Nanobody substitutions at a helix-and-loop site on a DUF4406 protein

The site on this DUF4406 domain-containing protein from Actinomycetes poses a problem of mixed chemistry. A helical face displays small nonpolar side chains, alanine and valine, between positively charged arginine and lysine. Beside it, a loop places isoleucine and phenylalanine next to aspartate and threonine. A binder has to cover the nonpolar surface while leaving each charged or polar group a partner or access to water.

Target sequence: MSRSSFYNSEGYPDPTAYMATRHLDHPLLTVLDKPVVYICSPYSGDIKTNVRLARSFSAVAVAKSTVPIAPHLVFPQFMDDEDPLDRELAMQMNHILLSRCDEIWVYQPRISAGMKQEITWAKDAGLPVRFFDIDFTEVTR

Starting nanobody (VHH, 113 residues): DVQLQASGGGSVQAGGSLRLSCVASQNISSMYPMGWYRQVPGSQRERVALIAGSVPLYAGSVEGRFTISRDNAKNSIYLQMNNLKPEDSAVYYCRAELRGVYWGQGTQVTVSS

Predicted complex (target, then binder):
């Protein structure tokens, strides 16, 4: 047999037909204009628990058709969060990243001092500030 | 639109195990959050475990004892509950969030000392 149901005469899938049907299996692929959202959640203290929280919140943001940015999942991979100068630099870098986001999404059950600063920066920049409860459901207030 | 059916509850002695199952009536992308909640009479419903994408999250009181998992082929999530304690006794509900929040029927878990 020289062809299957998805292949053209050269044995390669017809890319137009294939791409058109992929979205039936993953509806989020149909949304091409997605807001970039800054994930604001705790890091310091119980780092393992807080990393899992940040990862979960980010995964929920993807499910809500957004592009999440969680700097506290990235910068600690190559910066020392116990070094006060590195923490100050990371906060400056967070501010820059936040200025490039469309919204800030805040985990409300536990708001640290660093998160309060990020919320203030977002308000000063006129960015939408959205609060989420322990279930990652938006709080209306 | 989406119906969730929870099952697998029952009575067990302290230290025992149970496995809860929740089946969705429709194919649900693995990125959509699903989870397990529990409620005792007179208290508010509390989150026990959540899975979104590949990332599980647990309540502190069950971490290390409970494991949430997902089987996409069966449109199901599971909660493996090990080393059960009397304080784990509750009605357990599964929850999914797509464009809205959907709850399953409860399944009773009773742990005797």
């Amino acid at each position: 047999m020289s062809r299957s149901s998805f292949y053209n005469s050269e044995g390669y899938p017809d890319p137009t037909a294939y791409m058109a049907t992929r979205h039936l299996d993953h509806p989020l692929l149909t949304v091409l204009d997605k807001p970039v959202v800054y994930i604001c959640s705790p890091y310091s203290g119980d780092i393992k628990t807080n990393v899992r929280l940040a990862r979960s919140f980010s995964a929920v943001a993807v499910a809500k058709s957004t592009v999440p940015i969680a700097p506290h999942l990235v910068f600690p991979q190559f910066m020392d969060d116990e070094d006060p100068l590195d923490r100050e630099l990371a906060m400056q870098m967070n501010h820059i990243l936040l200025s490039r986001c469309d919204e800030i999404w805040v985990y409300q059950p536990r708001i640290s001092a660093g998160m309060k600063q990020e919320i203030t920066w977002a308000k000063d920049a006129g960015l939408p500030v959205r609060f989420f409860d322990i279930d990652f459901t938006e709080v209306t207030r | 639109d989406v119906q969730l059916q929870a099952s697998g509850g029952g009575s067990v002695q302290a230290g025992g195990s149970l496995r809860l199952s929740c089946v969705a009536s429709q194919n649900i992308s693995s990125m959509y959050p699903m989870g397990w909640y529990r409620q005792v009479p007179g208290s508010q419903r509390e989150r026990v475990a959540l899975i979104a994408g590949s990332v599980p999250l647990y309540a502190g009181s069950v971490e290390g004892r409970f494991t949430i998992s997902r089987d996409n082929a069966k449109n199901s999530i599971y909660l493996q509950m090990n080393n059960l304690k009397p304080e784990d006794s509750a009605v357990y509900y599964c929850r999914a969030e797509l464009r809205g929040v959907y709850w399953g029927q409860g399944t009773q878990v009773t742990v005797s000392s």

All structures and binding outcomes here are predictions, with no measured affinities behind them. Residues are numbered sequentially along each chain, without an antibody numbering scheme.

In the starting model, the binder's CDR1 and CDR2 loops lie against the target helix, and CDR2 also reaches target Phe136. The binder's framework and CDR3 supply the hydrogen bonds and salt bridges. Each round modifies the working design, meaning the best sequence so far, and is compared with it.

Round 1 makes p.Ala52Val in CDR2, and the modelled interaction gets weaker. The methyl group of binder Ala52 rests against target Ala59, whereas the valine variant cannot be placed on the target reliably. Valine branches close to the backbone, so it may need more room than the helix leaves. The starting sequence remains the working design.

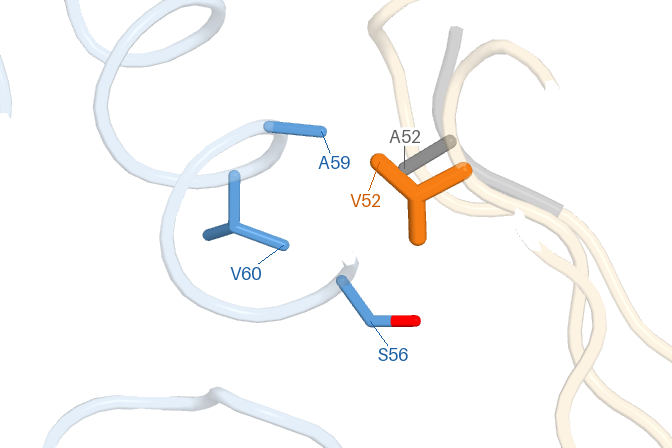
The p.Ala52Val substitution, with the old side chain in gray, the new one in orange, and target Ser56, Ala59 and Val60 in blue. Each close-up shows one of several predicted models, with close polar atoms joined by dashes; the text goes by what most predictions agree on, which may be fewer bonds.

Round 2 introduces p.Leu50Phe in CDR2, which is far superior by the score. Binder Leu50 contacts target Phe136; phenylalanine keeps that contact and also reaches target Val60. Elsewhere, binder Pro33 gains packing with target Ala63, and binder Glu97 with target Thr137. The broad aromatic ring plausibly fills the space between helix and loop, joining their nonpolar surfaces. Phe50 enters the working design.

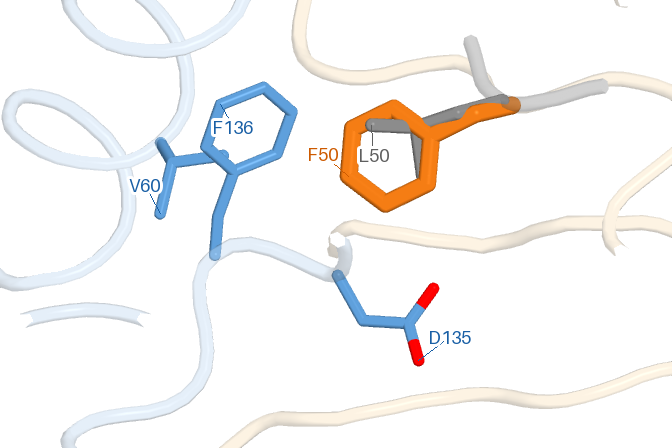
The p.Leu50Phe substitution beside target Val60, Asp135 and Phe136.

Round 3 combines p.Ser29Asp in CDR1 with p.Ala52Ser in CDR2. The modelled interaction gets much weaker. Binder Ser29 only grazes target Pro27, while Asp29 hydrogen-bonds to target His26. Binder Ser52 keeps the contacts that alanine now makes with target Ala59 and Val60, and adds a hydrogen bond to the Ala59 backbone. Binder Pro33, however, loses its packing with target Ala63. The new hydrogen bonds may not repay the cost of stripping water from polar groups, though neither substitution can be blamed alone. Both are dropped.

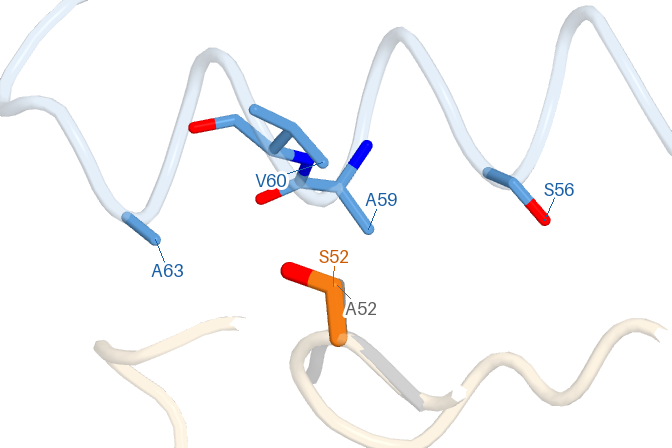
The p.Ala52Ser substitution with target Ser56, Ala59, Val60 and Ala63.

Round 4 pairs p.Ala52Tyr in CDR2 with p.Arg95Tyr in CDR3, and the variant is far inferior by the score. In the working design, binder Ala52 sits against target Ala59 and Val60, while binder Arg95 lies along target Asp135 and hydrogen-bonds to Thr137. The variant has no dependable binding geometry. Crowding at the helix and loss of a positive charge near the aspartate are both possible causes.

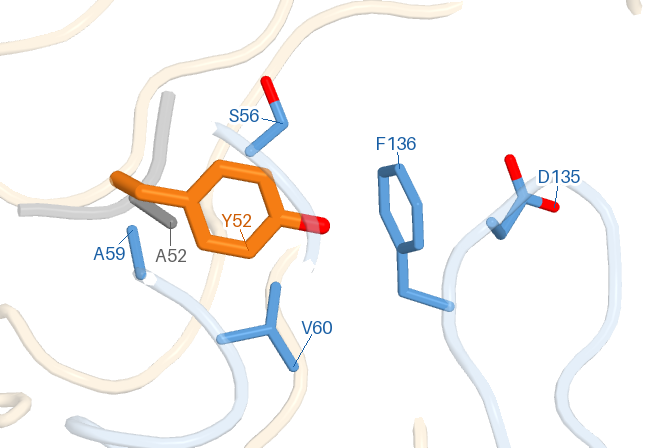
The p.Ala52Tyr substitution overlaid on the earlier design's pose, with target Ala59, Val60, Asp135 and Phe136.

Round 5 changes two CDR2 neighbours, p.Val55Phe and p.Pro56Val, giving a much weaker modelled interaction. Binder Val55 ordinarily touches target Arg55, Ser56 and Ala59, and binder Pro56 just brushes target Ser56. The new complex is too uncertain to assign contacts. Phenylalanine may be too bulky here, or removing proline may loosen a backbone shape that positions the loop.

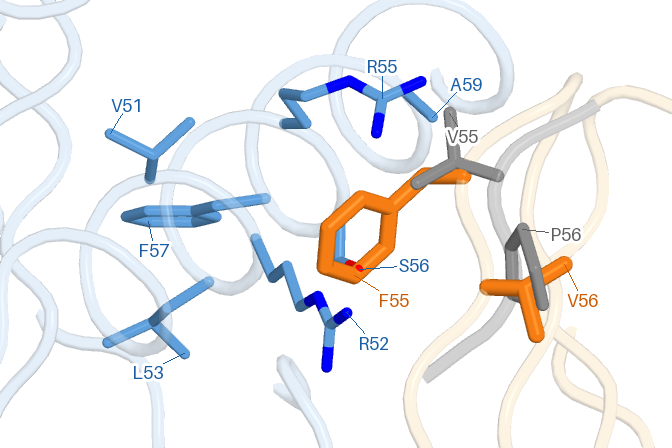
The p.Val55Phe and p.Pro56Val substitutions superimposed on the earlier pose, with target Arg55, Ser56 and Ala59.

Round 6 tests p.Glu97Ser in CDR3. By the score, it is far inferior. Binder Glu97 forms a salt bridge with target Lys64 and both hydrogen-bonds to and packs against target Thr137. Serine keeps no consistent contact with the target. Because this substitution comes alone, it is good evidence that the model depends on glutamate's reach, its negative charge, or both. Glu97 stays.

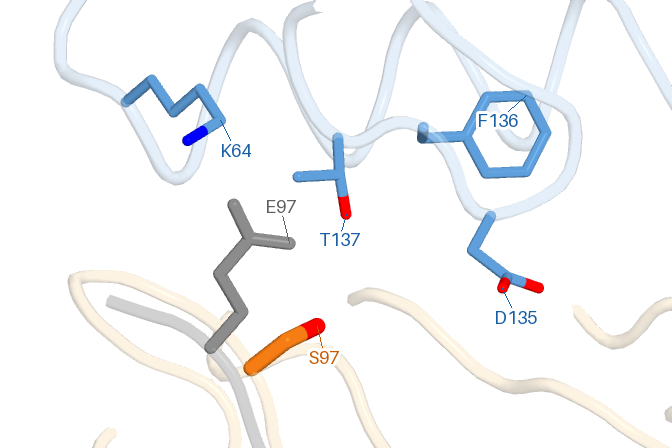
The p.Glu97Ser substitution with target Lys64, Asp135, Phe136 and Thr137.

Round 7 brings p.Ser29Tyr and p.Ser30Arg into CDR1, and the modelled interaction weakens. Binder Tyr29 trades serine's glancing contact with target Pro27 for packing against His26 and Leu28. Binder position 30 has no lasting partner as either serine or arginine. Nearby, binder Tyr32 gains target Leu28, while binder Met31 gains target Ala59 but loses Leu28 and Ala63. Binder Arg95 also loses its packing with target Asp135. The gains at the rim seem to come at the expense of existing contacts, and the pair is set aside.

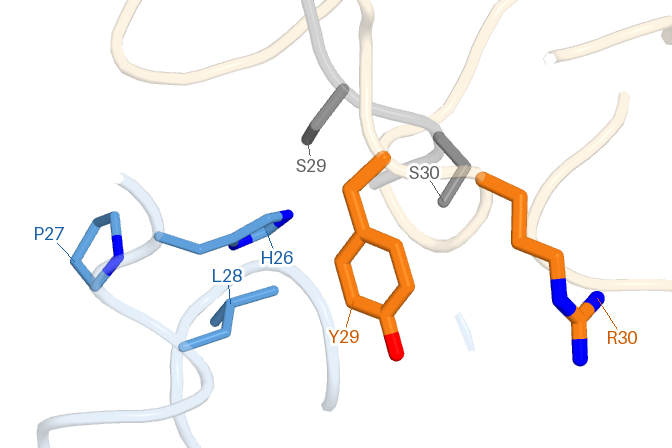
The p.Ser29Tyr and p.Ser30Arg substitutions with target His26, Pro27 and Leu28.

Round 8 tries p.Ser29Met alone, and it is inferior by the score. Methionine lies against target His26, where serine only skims Pro27. These contacts do not explain the decline, but they show that an added contact need not improve a prediction.

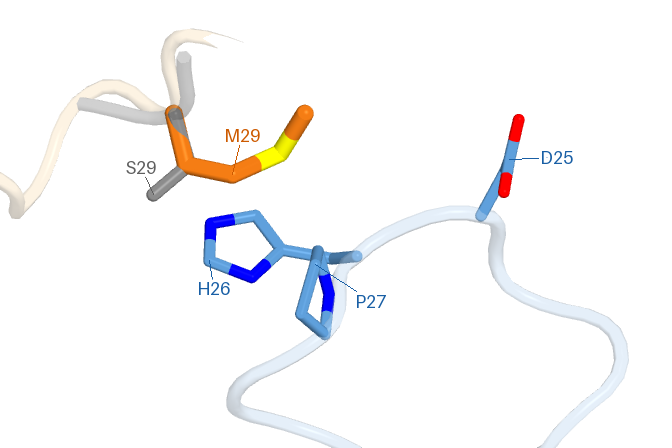
The p.Ser29Met substitution near target Asp25, His26 and Pro27.

Round 9 joins p.Met31Tyr in CDR1 to p.Ala52Leu in CDR2, and the modelled interaction becomes far weaker. Binder Met31 fits among target His26, Leu28, Val62 and Ala63, with binder Ala52 against target Ala59 and Val60. No trustworthy placement emerges for the variant. A rigid ring may fit poorly where flexible methionine adapts, and leucine may crowd the helix, but this round cannot separate the two.

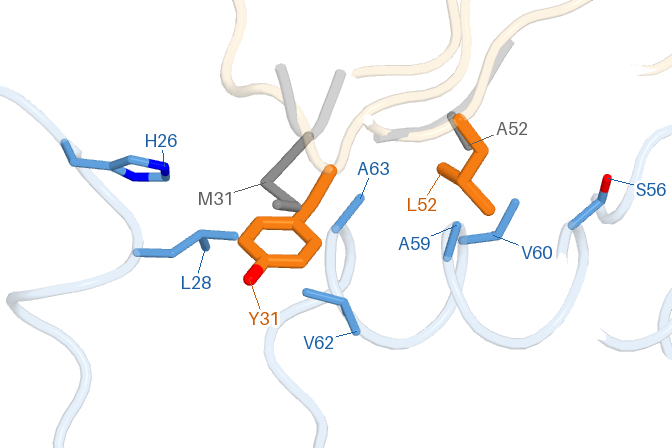
The p.Met31Tyr and p.Ala52Leu substitutions overlaid on the earlier pose, with target His26, Leu28, Ala59, Val60, Val62 and Ala63.

In round 10, p.Leu57Ile in CDR2 proves far inferior by the score. Binder Leu57 spans target Arg52 on the helix and Phe136 on the loop; with isoleucine, the binder's position becomes uncertain. The two side chains have the same atoms and similar hydrophobicity, so shape is the likely issue. Moving the branch toward the backbone may spoil the fit.

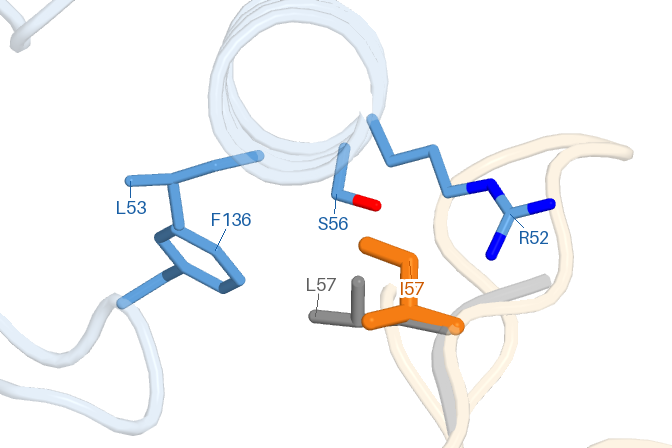
The p.Leu57Ile substitution mapped onto the earlier pose, with target Arg52, Leu53, Ser56 and Phe136.

Round 11 takes p.Ala52Leu by itself, and the modelled interaction is much weaker. Alanine's close fit against target Ala59 and Val60 gives way to a complex that cannot be modelled with confidence, consistent with a shortage of space. Leucine here is enough to produce a decline like that of round 9, so the effect of binder Tyr31 remains unknown.

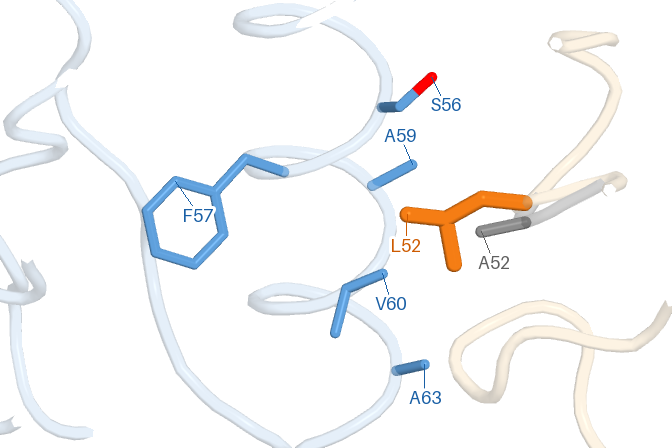
The p.Ala52Leu substitution overlaid on the earlier pose, with target Ser56, Ala59, Val60 and Ala63.

Round 12 makes p.Arg95His in CDR3, with a result far inferior by the score. Binder Arg95 contacts target Asp135 and hydrogen-bonds to Thr137, while the histidine variant yields no reliable arrangement. Histidine is shorter and mostly uncharged at neutral pH. It probably cannot replace a long, positive hydrogen-bond donor beside this acidic loop.

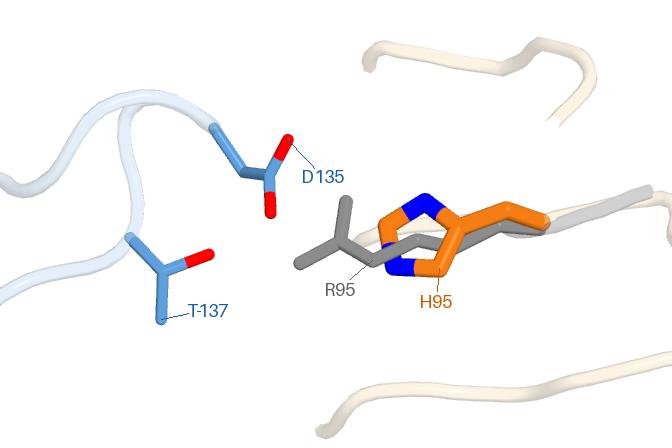
The p.Arg95His substitution set on the earlier pose, with target Asp135 and Thr137.

Round 13 combines p.Ser30Thr in CDR1 and p.Leu57Phe in CDR2. The modelled interaction weakens sharply. Binder Ser30 has no stable target partner, whereas binder Leu57 touches target Arg52 and Phe136; the variant's contacts are too uncertain to read. Given round 10, a poorly fitting ring at position 57 is the likelier cause, although it is not isolated. The working design still carries only p.Leu50Phe.

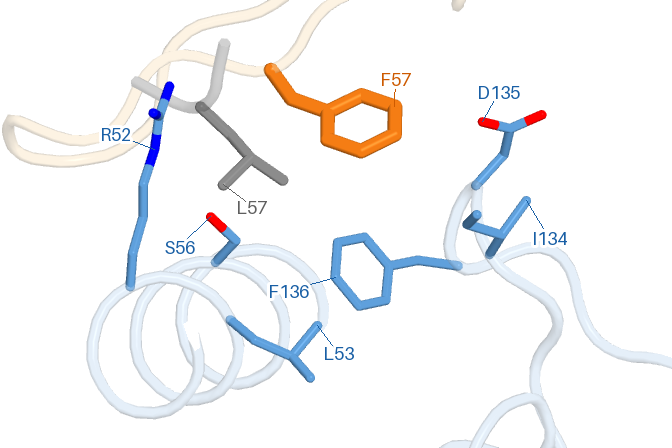
The p.Leu57Phe substitution with target Arg52, Leu53, Ser56, Ile134 and Phe136.

Round 14 tests p.Ala52Ile, which is far inferior by the score. Where binder Ala52 tucks against target Ala59 and Val60, isoleucine leaves the binder without a well-defined placement. Valine, leucine and isoleucine have now each done worse as single substitutions, suggesting that this nonpolar spot has little room beyond a methyl group.

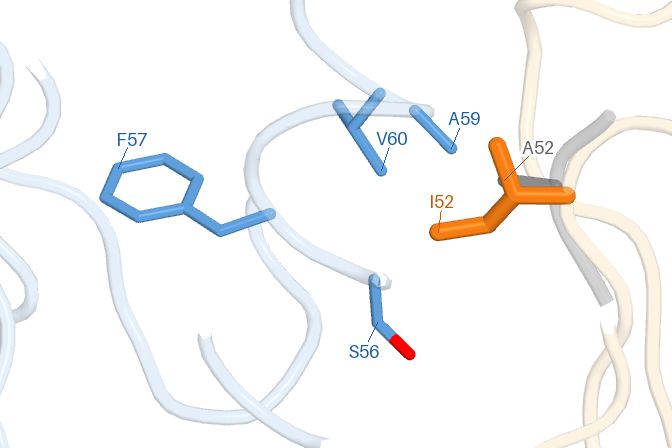
The p.Ala52Ile substitution superimposed on the earlier pose, with target Ser56, Phe57, Ala59 and Val60.

Round 15 pairs p.Ser30Asn in CDR1 with p.Gly53Leu in CDR2, and the modelled interaction gets stronger. Binder position 30 makes no persistent contact before or after. Binder Gly53 scarcely reaches target Ala59, but Leu53 settles against both Ala59 and Val62. Covering more of the nonpolar helix face is a reasonable explanation, though leucine is not tested alone. Both substitutions join Phe50 in the working design.

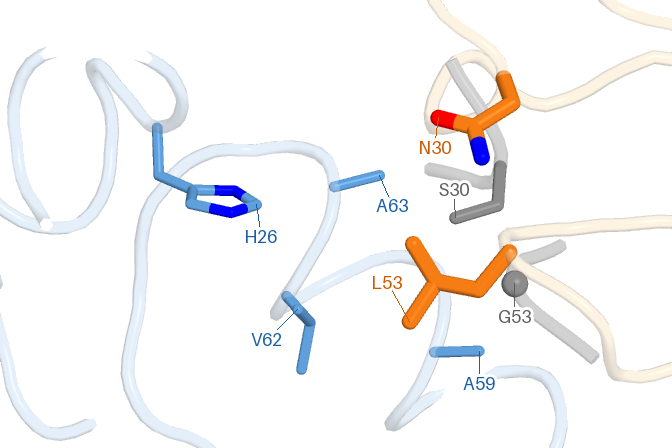
The p.Gly53Leu and p.Ser30Asn substitutions with target His26, Ala59, Val62 and Ala63.

Round 16 introduces p.Pro33Ser in CDR1. The modelled interaction gets much stronger. By this stage binder Pro33 only brushes target Val60 and Ala63, and serine likewise just grazes Val60. The larger changes are next door: binder Tyr32 gains packing against target Ala63 and Lys64, while binder Met31 loses target Leu28. Releasing proline's backbone constraint may let the loop lay its tyrosine ring on the helix. Ser33 is carried forward.

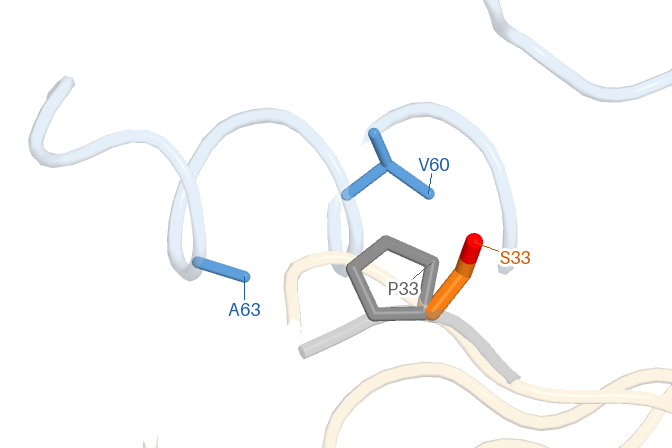
The p.Pro33Ser substitution beside target Val60 and Ala63.

Round 17 makes p.Asn30Val in CDR1, leaving the modelled interaction essentially unchanged. Neither side chain holds a contact with the target. This indifference fits the idea that Leu53 drives the gain in round 15, without proving it. The working design keeps Asn30.

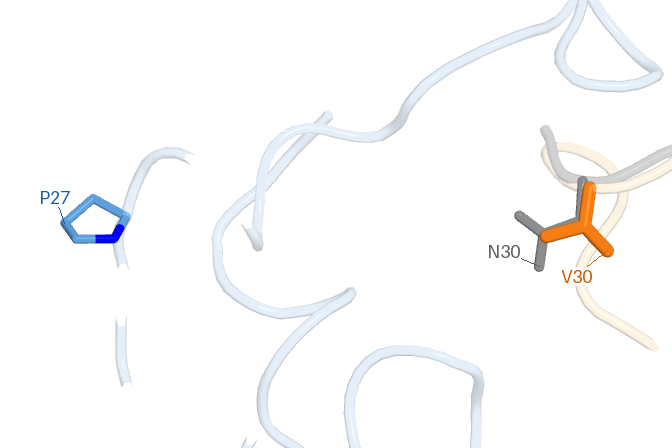
The p.Asn30Val substitution with target Pro27.

Round 18 tries p.Val101Ile in CDR3, and the variant is about level by the score. Both side chains make only marginal contact with target Thr137, so the extra carbon apparently finds little to cover. Binder Val101 is retained.

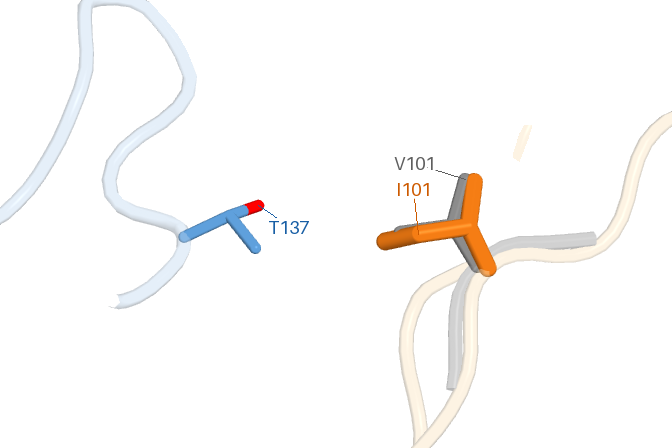
The p.Val101Ile substitution with target Thr137.

The best design overall is the one from round 16, carrying p.Ser30Asn, p.Pro33Ser, p.Leu50Phe and p.Gly53Leu. It is far superior to the starting nanobody by the score, and its interface is predicted with confidence.

Final sequence: DVQLQASGGGSVQAGGSLRLSCVASQNISNMYSMGWYRQVPGSQRERVAFIALSVPLYAGSVEGRFTISRDNAKNSIYLQMNNLKPEDSAVYYCRAELRGVYWGQGTQVTVSS

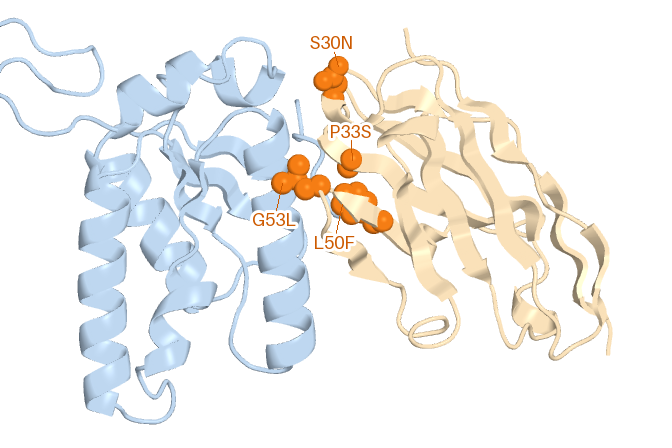
The whole final complex, with the target in pale blue, the binder in pale orange, and side chains that differ from the start as orange spheres.

The predictions favor a closely fitted nonpolar centre built on CDR2. An aromatic ring at binder position 50 bridges target Val60 and Phe136, and a small alanine at 52 sits against target Ala59 and Val60. Binder Leu53 covers target Ala59, Val62 and Ala63, while binder Val55 meets target Arg55 and Ala59. Binder position 57 prefers leucine's shape against target Arg52, Ser56 and Phe136. In CDR1, serine is favored over proline at 33, apparently because it lets binder Tyr32 reach target Ala63 and Lys64.

Around that centre, the predictions favor long, charged side chains: binder Glu97 for target Lys64 and Thr137, and binder Arg95 for target Asp135 and Thr137. The framework adds contacts that no round tests, with binder Tyr37 hydrogen-bonding to target Asp135, binder Arg47 engaging target Asp135 and the Ile134 backbone, and binder Glu63 pairing with target Arg52.

The changes to avoid in the binder, by these predictions, are enlarging Ala52, reshaping Leu57, and replacing Arg95 or Glu97 with shorter, neutral residues. No variant with added contacts at binder position 29 comes out ahead, and the single substitutions at 30 and 101 make little difference.